# Tuning a minibinder against a DUF393 domain-containing protein

The target is a DUF393 domain-containing protein from Luteolibacter, and the sequence used here may be a single domain of it. The binding site is mostly helical, with aromatic and aliphatic side chains alongside several positively charged ones.

Target sequence: MKTLRFYIHPECERCRRLSHFHRRFDWQHRIEHTTRTPATGELKPGQVVAQDIESGEYFQGHRAIQALCRTIPLYRIFLPLFWLKPVRDKLDLQLSGCVNGLCEV

Starting binder, 81 residues in three helices: GSKAFYKMVKGMVEMLEEELKEAEKRMKKKGLHKDKKKKKLIKILKSIIKLIKKLLKSSKSSIAAITIALILAMITLILLL

In silico complex, binder last:
């Protein structure tokens, strides 16, 4: 049963590659991957958005990755990373889209 | 089980190596390959990846040691970006 909807920009090759990689470990098929536009607005290349399917709550930036890590059982070992402000800040910067005019994701 | 964990770690090492190579390419294109901070992070990440590979080959390695090493590699990669 799908519990998380993960939105990526259709033209972000890195996003597609990483999404494909994470699918290898979602053995319970809990994640619906989509290139549709989330209700929160259009994505910039490199941005990701996650949505809890049951509650409808949206997550952006590091919180989207955190939700991904909560959903894939083996990825739960990475949850302590989000206790670290430098990690949260770097992820938010990297997932904001075109960082400093650099859209290489 | 433990077989699933080792499969995940092996896949993560491959992903780390790919992301490291892409990071090095981006640095060369932007002329940042001489940045001392980023060079140090690359060196650290390469060392951690080598350590994880060594731990994966050893029958005496603990899951905890591999997990700690993998977490450190992920932190280093995130800081490198």

The binder meets the site through its first and third helices and its C-terminus. Every structure and binding change below is a computational prediction, not an observation.

## Trial 1: E14H

Q: For binding, is E14H an improvement or a regression over the starting design?

A: A predicted regression. The binder's Glu14, in helix 1, only grazes the target's Arg24, and the histidine variant has no reliable placement. Losing a negative charge near arginine may be the cost.

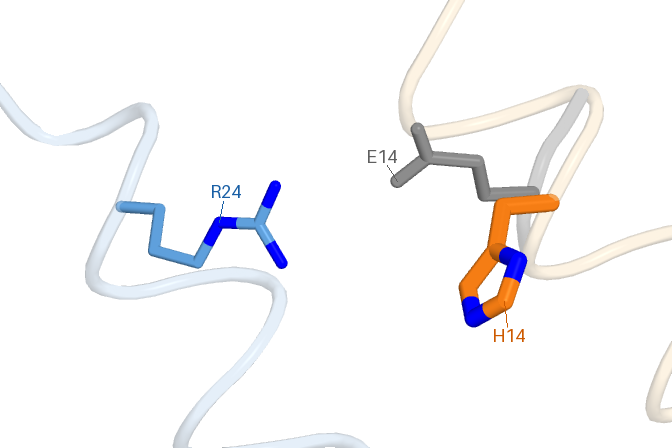
E14H beside the target's Arg24, with the old side chain gray, the new one orange and target residues blue. Dashes in these pictures mark polar contacts in a single prediction; the text counts only contacts that most of the models share.

## Trial 2: M8Q

Q: Does M8Q strengthen binding?

A: No, predicted binding gets much weaker. The binder's Met8, in helix 1, rests against the target's Phe25, Leu74 and Tyr75. Glutamine is similar in length, but its polar amide probably suits this greasy patch poorly, and the docking becomes uncertain.

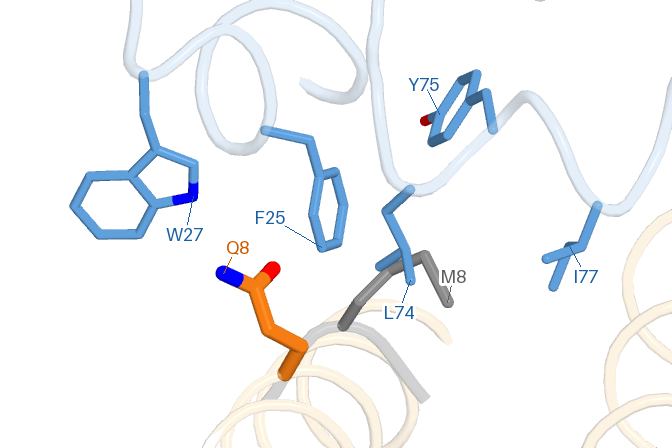
M8Q with the target's Phe25, Leu74 and Tyr75.

## Trial 3: M15L

Q: What verdict does M15L earn?

A: Strongly unfavorable; predicted binding goes down. The binder's Met15, in helix 1, lies against the target's Phe21, while the leucine variant finds no dependable pose. Both residues are hydrophobic, so leucine's shorter, branched shape may be the problem.

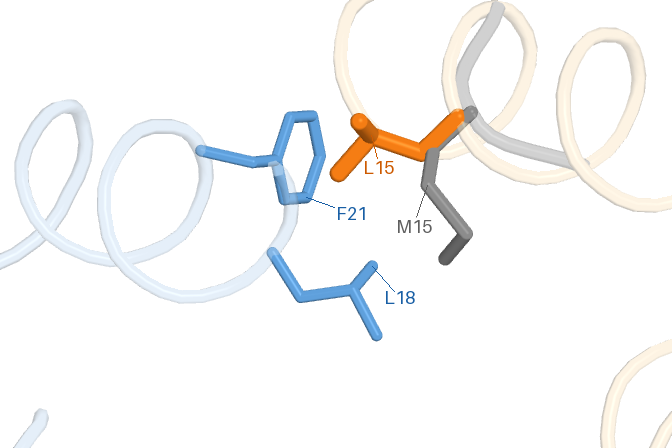
M15L laid onto the earlier design's pose, with the target's Leu18 and Phe21.

## Trial 4: M8T and K30H

Q: How would M8T with K30H change the interaction?

A: It would weaken it greatly, the model predicts, leaving no clear pose. Small, polar threonine replaces the methionine on the hydrophobic patch. Histidine replaces the binder's Lys30, which touches the target's Leu102 and forms a salt bridge with its Glu104. Either loss could matter.

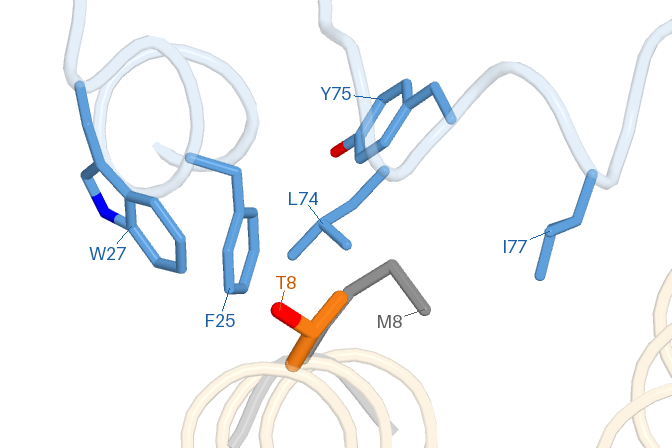
M8T laid onto the earlier design's pose, with the target's Phe25, Leu74 and Tyr75.

## Trial 5: M8L

Q: Imagine changing only M8L. How would affinity compare?

A: Predicted affinity is much lower, and the placement is unreliable. Leucine keeps position 8 hydrophobic, so that property alone seems insufficient. It may lack the reach or shape to span the target's Phe25, Leu74 and Tyr75.

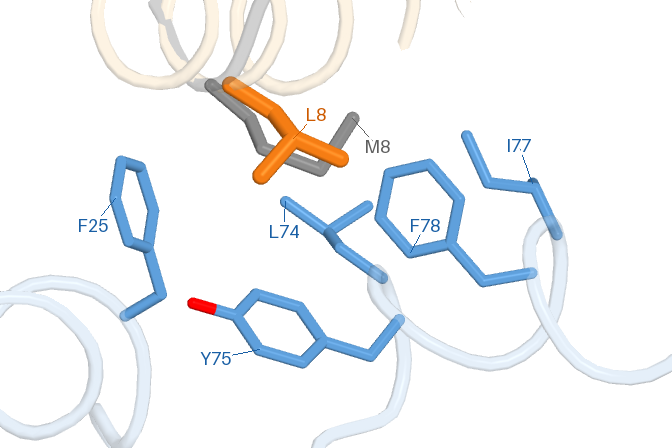
M8L with the target's Phe25, Leu74, Tyr75 and Phe78.

## Trial 6: G11Y

Q: Is G11Y an improvement or a regression?

A: A large predicted regression. The binder's Gly11, in helix 1, just brushes the target's Phe21, Arg24 and Phe25. With tyrosine the model cannot settle on a complex, plausibly because the ring is too bulky for the gap.

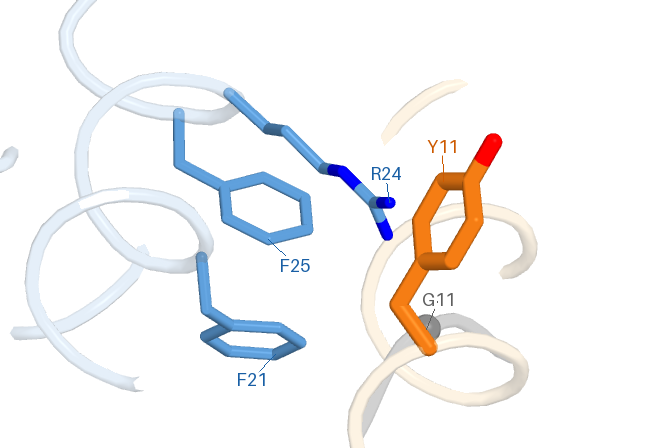
G11Y with the target's Phe21, Arg24 and Phe25.

## Trial 7: G11A

Q: Does G11A strengthen binding?

A: Yes, predicted binding is much stronger, making this the best design so far. Where glycine hardly touched, alanine sits against the target's Phe21 and Phe25. Its methyl group likely fills a small hollow, and alanine also favors helices. Elsewhere, the binder's Met74 gains contact with the target's Leu81, and the binder's Leu79 with the target's Pro86.

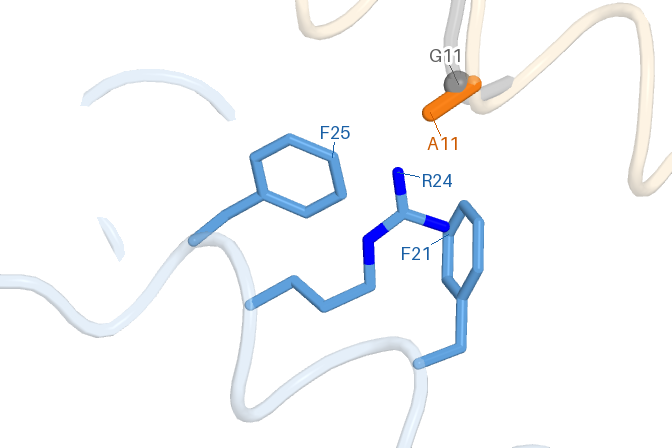
G11A with the target's Phe21, Arg24 and Phe25.

## Trial 8: L20F, I44T and I63M

Q: What is the verdict on L20F, I44T and I63M together?

A: Unfavorable; predicted binding drops. These positions, one per helix, make no lasting target contact before or after. The binder's Ile78 loses touch with the target's Lys90, but the contacts do not explain why.

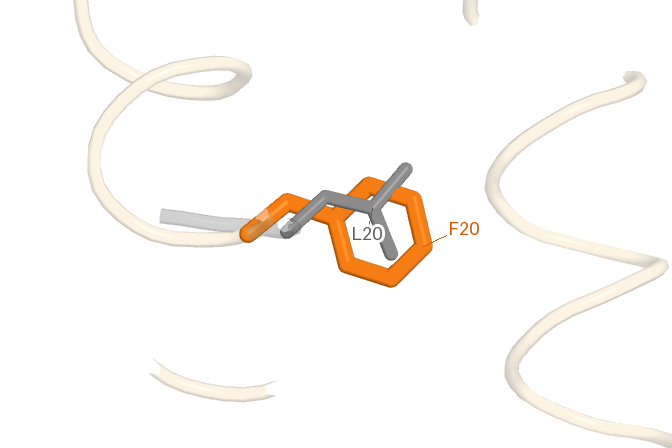
L20F with the old binder laid onto the new pose, and no target residue close enough to draw.

## Trial 9: F5V and E19R

Q: How would F5V with E19R change the interaction?

A: It is expected to weaken it sharply, with no trustworthy pose. In helix 1, the binder's Phe5 only skims the target's Leu74 and Ile77, while the binder's Glu19 forms salt bridges with the target's Arg14 and Arg17. Reversing that charge probably causes repulsion, though the smaller valine may contribute.

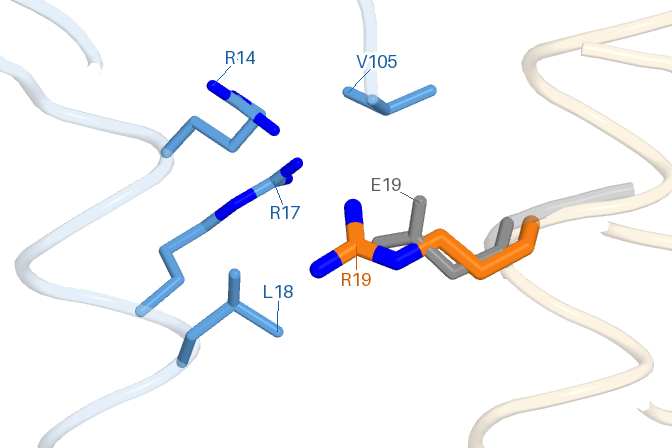
E19R with the target's Arg14, Arg17 and Leu18.

## Trial 10: L81A

Q: Imagine the best design so far with only L81A added. How would affinity compare?

A: Predicted affinity is lower. The binder's terminal residue still touches the target's Gln94, but its backbone hydrogen bond moves from Gln94 to the target's Lys90, and the binder's Ile78 backbone bonds to Gln94 instead. The binder's Met74 and Leu79 lose their recently gained contacts, suggesting that helix 3 sits less snugly.

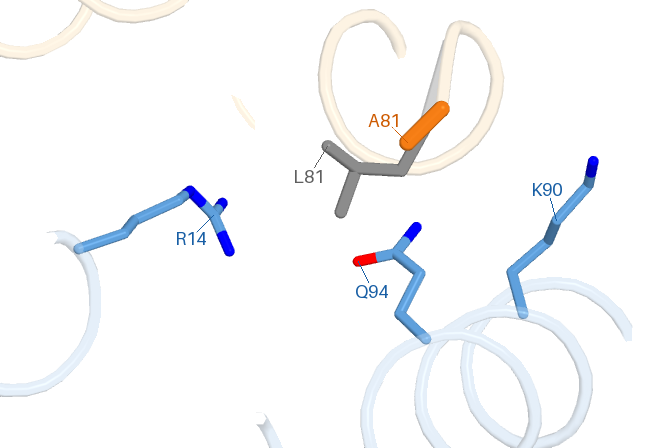
L81A with the target's Arg14, Lys90 and Gln94.

## Trial 11: M8F and L81N

Q: Is M8F with L81N an improvement or a regression?

A: A predicted improvement, and both mutations carry forward. The binder's Phe8 keeps methionine's partners and adds the target's Phe78, plausibly because a broad ring suits these aromatic neighbors. The binder's Asn81 still touches the target's Gln94, whose hydrogen bond passes to the binder's Ile78 backbone.

The binder's Met15 also reaches the target's Leu18, while its Met12 and Leu70 lose the target's Tyr75 and Phe78, respectively. Neither mutation can be credited alone.

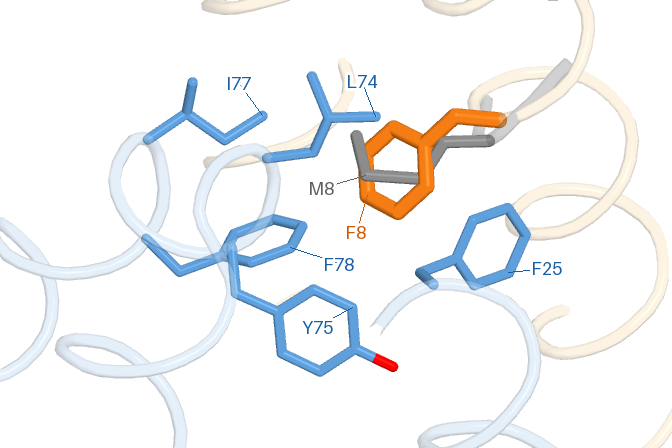
M8F with the target's Phe25, Leu74, Tyr75 and Phe78.

## Trial 12: A11E, M12L and K30E

Q: Do A11E, M12L and K30E strengthen binding?

A: No, modelled binding gets weaker. The binder's Glu11 forms a salt bridge with the target's Arg24 and keeps its Phe25, but loses its Phe21. The binder's Leu12 retains methionine's contacts with the target's Phe21 and Phe78. Position 30, by now without a steady partner, grazes the target's Asn100 as glutamate. Charge beside the aromatic rings may cost more than the bridge repays, but that is not tested separately.

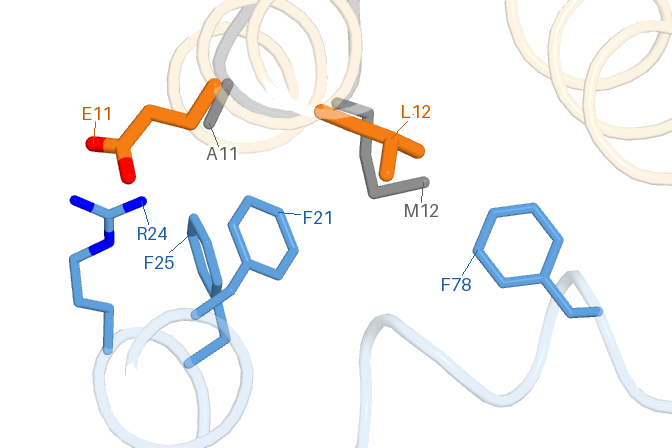
A11E and M12L with the target's Phe21, Arg24, Phe25 and Phe78.

## Trial 13: M15L, E19D and L70F

Q: What verdict do M15L, E19D and L70F earn?

A: Strongly unfavorable; predicted binding falls and the pose is uncertain. M15L, already harmful alone, removes the methionine lying on the target's Leu18 and Phe21. Aspartate keeps the charge at position 19 but has less reach toward the target's Arg14 and Arg17. L70F enlarges a helix 3 residue that skims the target's Ile77 and Phe78.

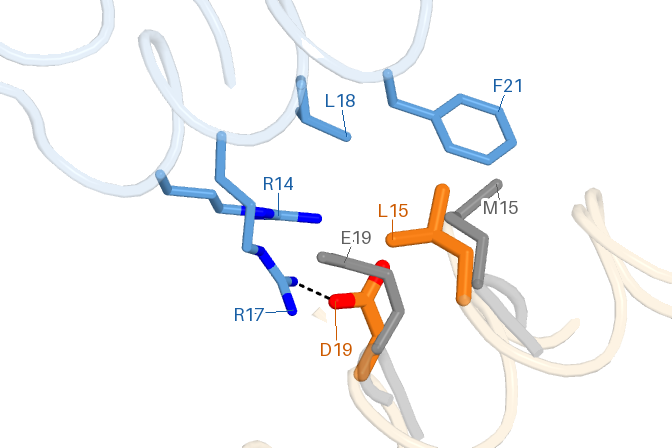
E19D and M15L with the target's Arg14, Arg17, Leu18 and Phe21.

## Trial 14: F8M, A11G and L20K

Q: How would F8M, A11G and L20K change the interaction?

A: They would weaken it greatly, by prediction. The binder's Met8 loses the target's Phe78, its Gly11 only brushes the target's Phe21, and position 20 stays out of contact. The binder's Met12 and Leu70 regain their old partners, apparently to little avail. Given trial 7, losing alanine probably explains part of the drop.

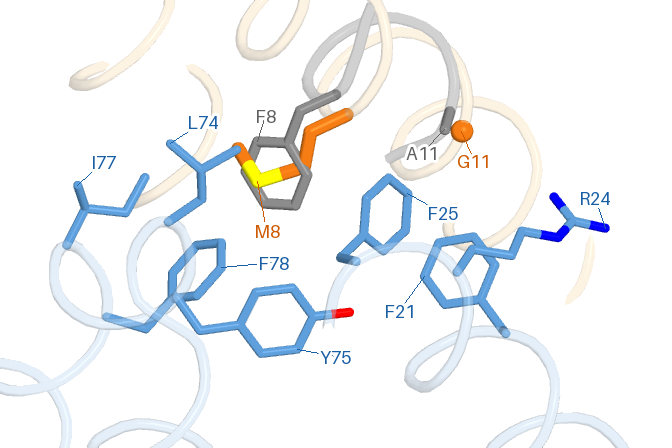
F8M and A11G with the target's Phe21, Phe25, Tyr75 and Phe78.

## Trial 15: L16F

Q: Imagine changing only L16F. How would affinity compare?

A: Predicted affinity is roughly unchanged, and the mutation is not kept. Neither side chain at this helix 1 position steadily touches the target. Contacts shift elsewhere, with the binder's Ile71 gaining the target's Ile77 and the binder's Phe8, Met15 and Ile75 losing some packing.

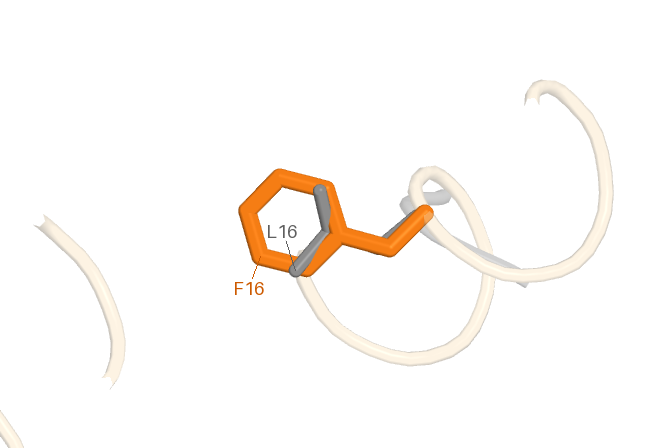
L16F, with no target residue close enough to draw.

## Trial 16: E18I, L51S and I71Q

Q: Are E18I, L51S and I71Q an improvement or a regression?

A: A predicted improvement, and all three carry forward. In helix 3, the binder's Ile71 only grazed the target, whereas Gln71 hydrogen-bonds to the target's Ile77 backbone and rests on its Leu81. The binder's Ile18 gives up glutamate's salt bridge with the target's Arg17 but still leans on that residue. Position 51, in helix 2, stays clear of the target, and the binder's Phe8 loses the target's Phe78. The new hydrogen bond is a plausible but unisolated cause of the gain.

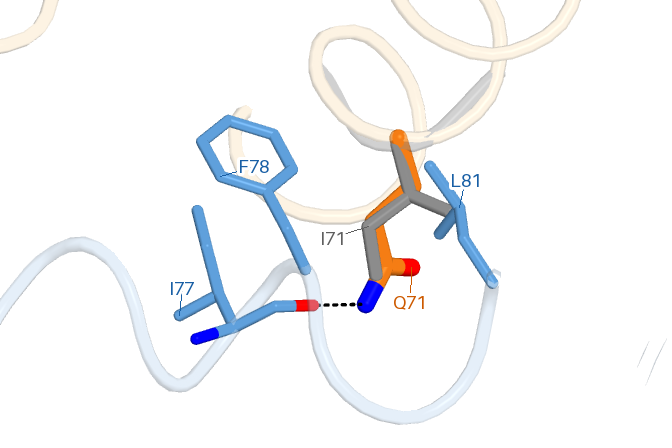
I71Q with the target's Ile77, Phe78 and Leu81.

## Trial 17: F8I and I78L

Q: Does F8I with I78L strengthen binding?

A: No, predicted binding is far weaker, with no convincing pose. Isoleucine replaces the ring on the target's Phe25, Leu74 and Tyr75, echoing leucine's poor showing there. I78L reshapes the helix 3 side chain that meets the target's Val87 and Leu91, so either could be responsible.

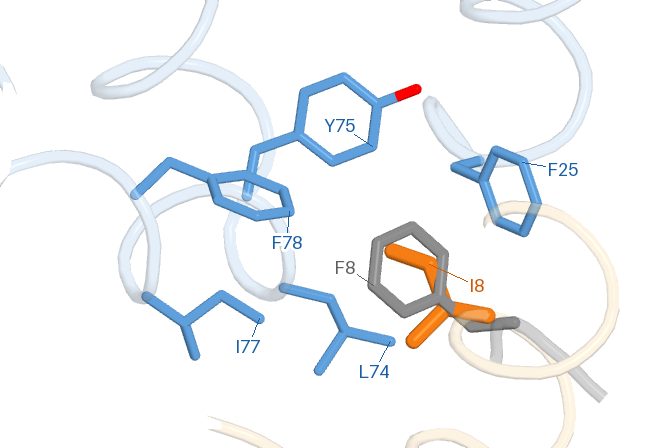
F8I with the target's Phe25, Leu74 and Tyr75.

## Trial 18: R26E, K29H and L70E

Q: What is the verdict on R26E, K29H and L70E?

A: Strongly unfavorable; expected binding goes down and the docking is unresolved. R26E should relieve a like-charge pairing with the target's Arg14, and the binder's Lys29 has no steady target partner. L70E puts charge beside the target's hydrophobic Ile77 and Phe78, making it a reasonable suspect, though an unproven one.

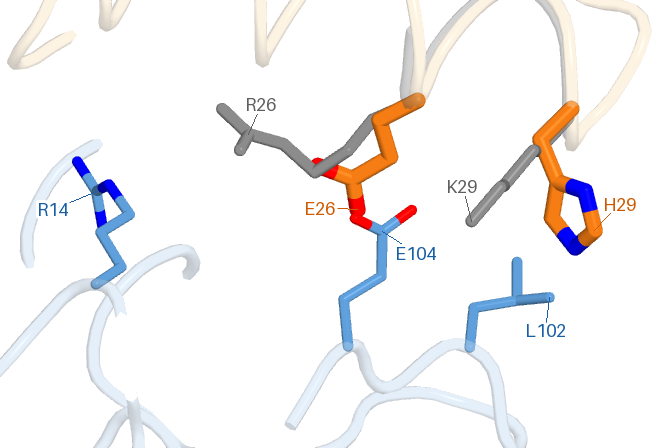
R26E and K29H laid onto the earlier design's pose, with the target's Arg14, Leu102 and Glu104.

## Trial 19: I18F and L70F

Q: How would I18F with L70F change the interaction?

A: It would weaken it substantially, the model predicts. The binder's Phe18 still touches the target's Arg17, its Phe70 makes firmer contact than leucine with the target's Phe78, and its Phe8 regains that same ring. The contacts do not account for the loss.

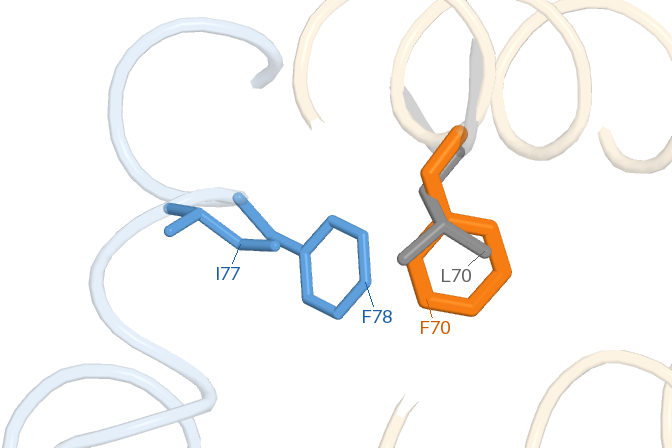
L70F with the target's Ile77 and Phe78.

## The overall best design

The best design comes from trial 16 and carries M8F, G11A, E18I, L51S, I71Q and L81N. It is predicted to bind far better than the start, with a confidently modelled interface.

Final sequence: GSKAFYKFVKAMVEMLEIELKEAEKRMKKKGLHKDKKKKKLIKILKSIIKSIKKLLKSSKSSIAAITIALQLAMITLILLN

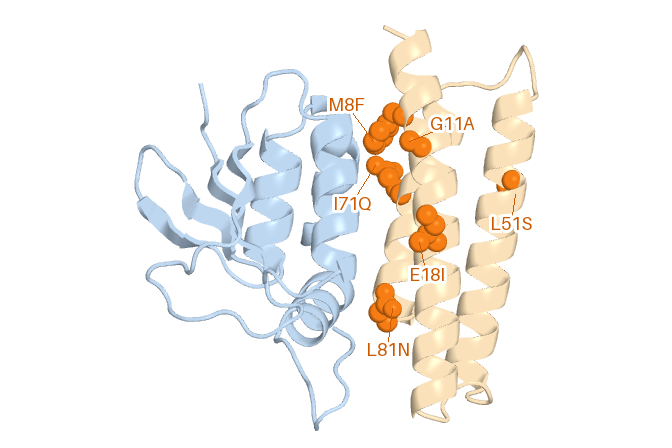
The whole final complex, with the target pale blue, the binder pale orange and side chains that differ from the start as orange spheres.

## What this target wants from a binder

The predictions favor a closely fitted hydrophobic face on helix 1. Binder position 8 suits phenylalanine or methionine against the target's Phe25, Leu74 and Tyr75. Position 11 suits alanine against the target's Phe21 and Phe25, the clearest gain from a single mutation. Methionines at 12 and 15 extend this face, while the binder's Glu19 pairs with the target's Arg14 and Arg17.

On helix 3, the favored design lays hydrophobic Met74, Ile75 and Ile78 across the target's Phe78, Leu81, Leu84, Val87 and Leu91. The binder's Gln71 bonds to the target's backbone and its Asn81 meets the target's Gln94, though both arrived alongside other mutations.

The predictions argue against polar or branched aliphatic residues at binder position 8, glycine or bulk at 11, histidine at 14, leucine at 15 and alanine at 81. More tentatively, because the evidence comes from combinations, they discourage reversing or shortening the binder's Glu19 and putting a ring or negative charge at position 70.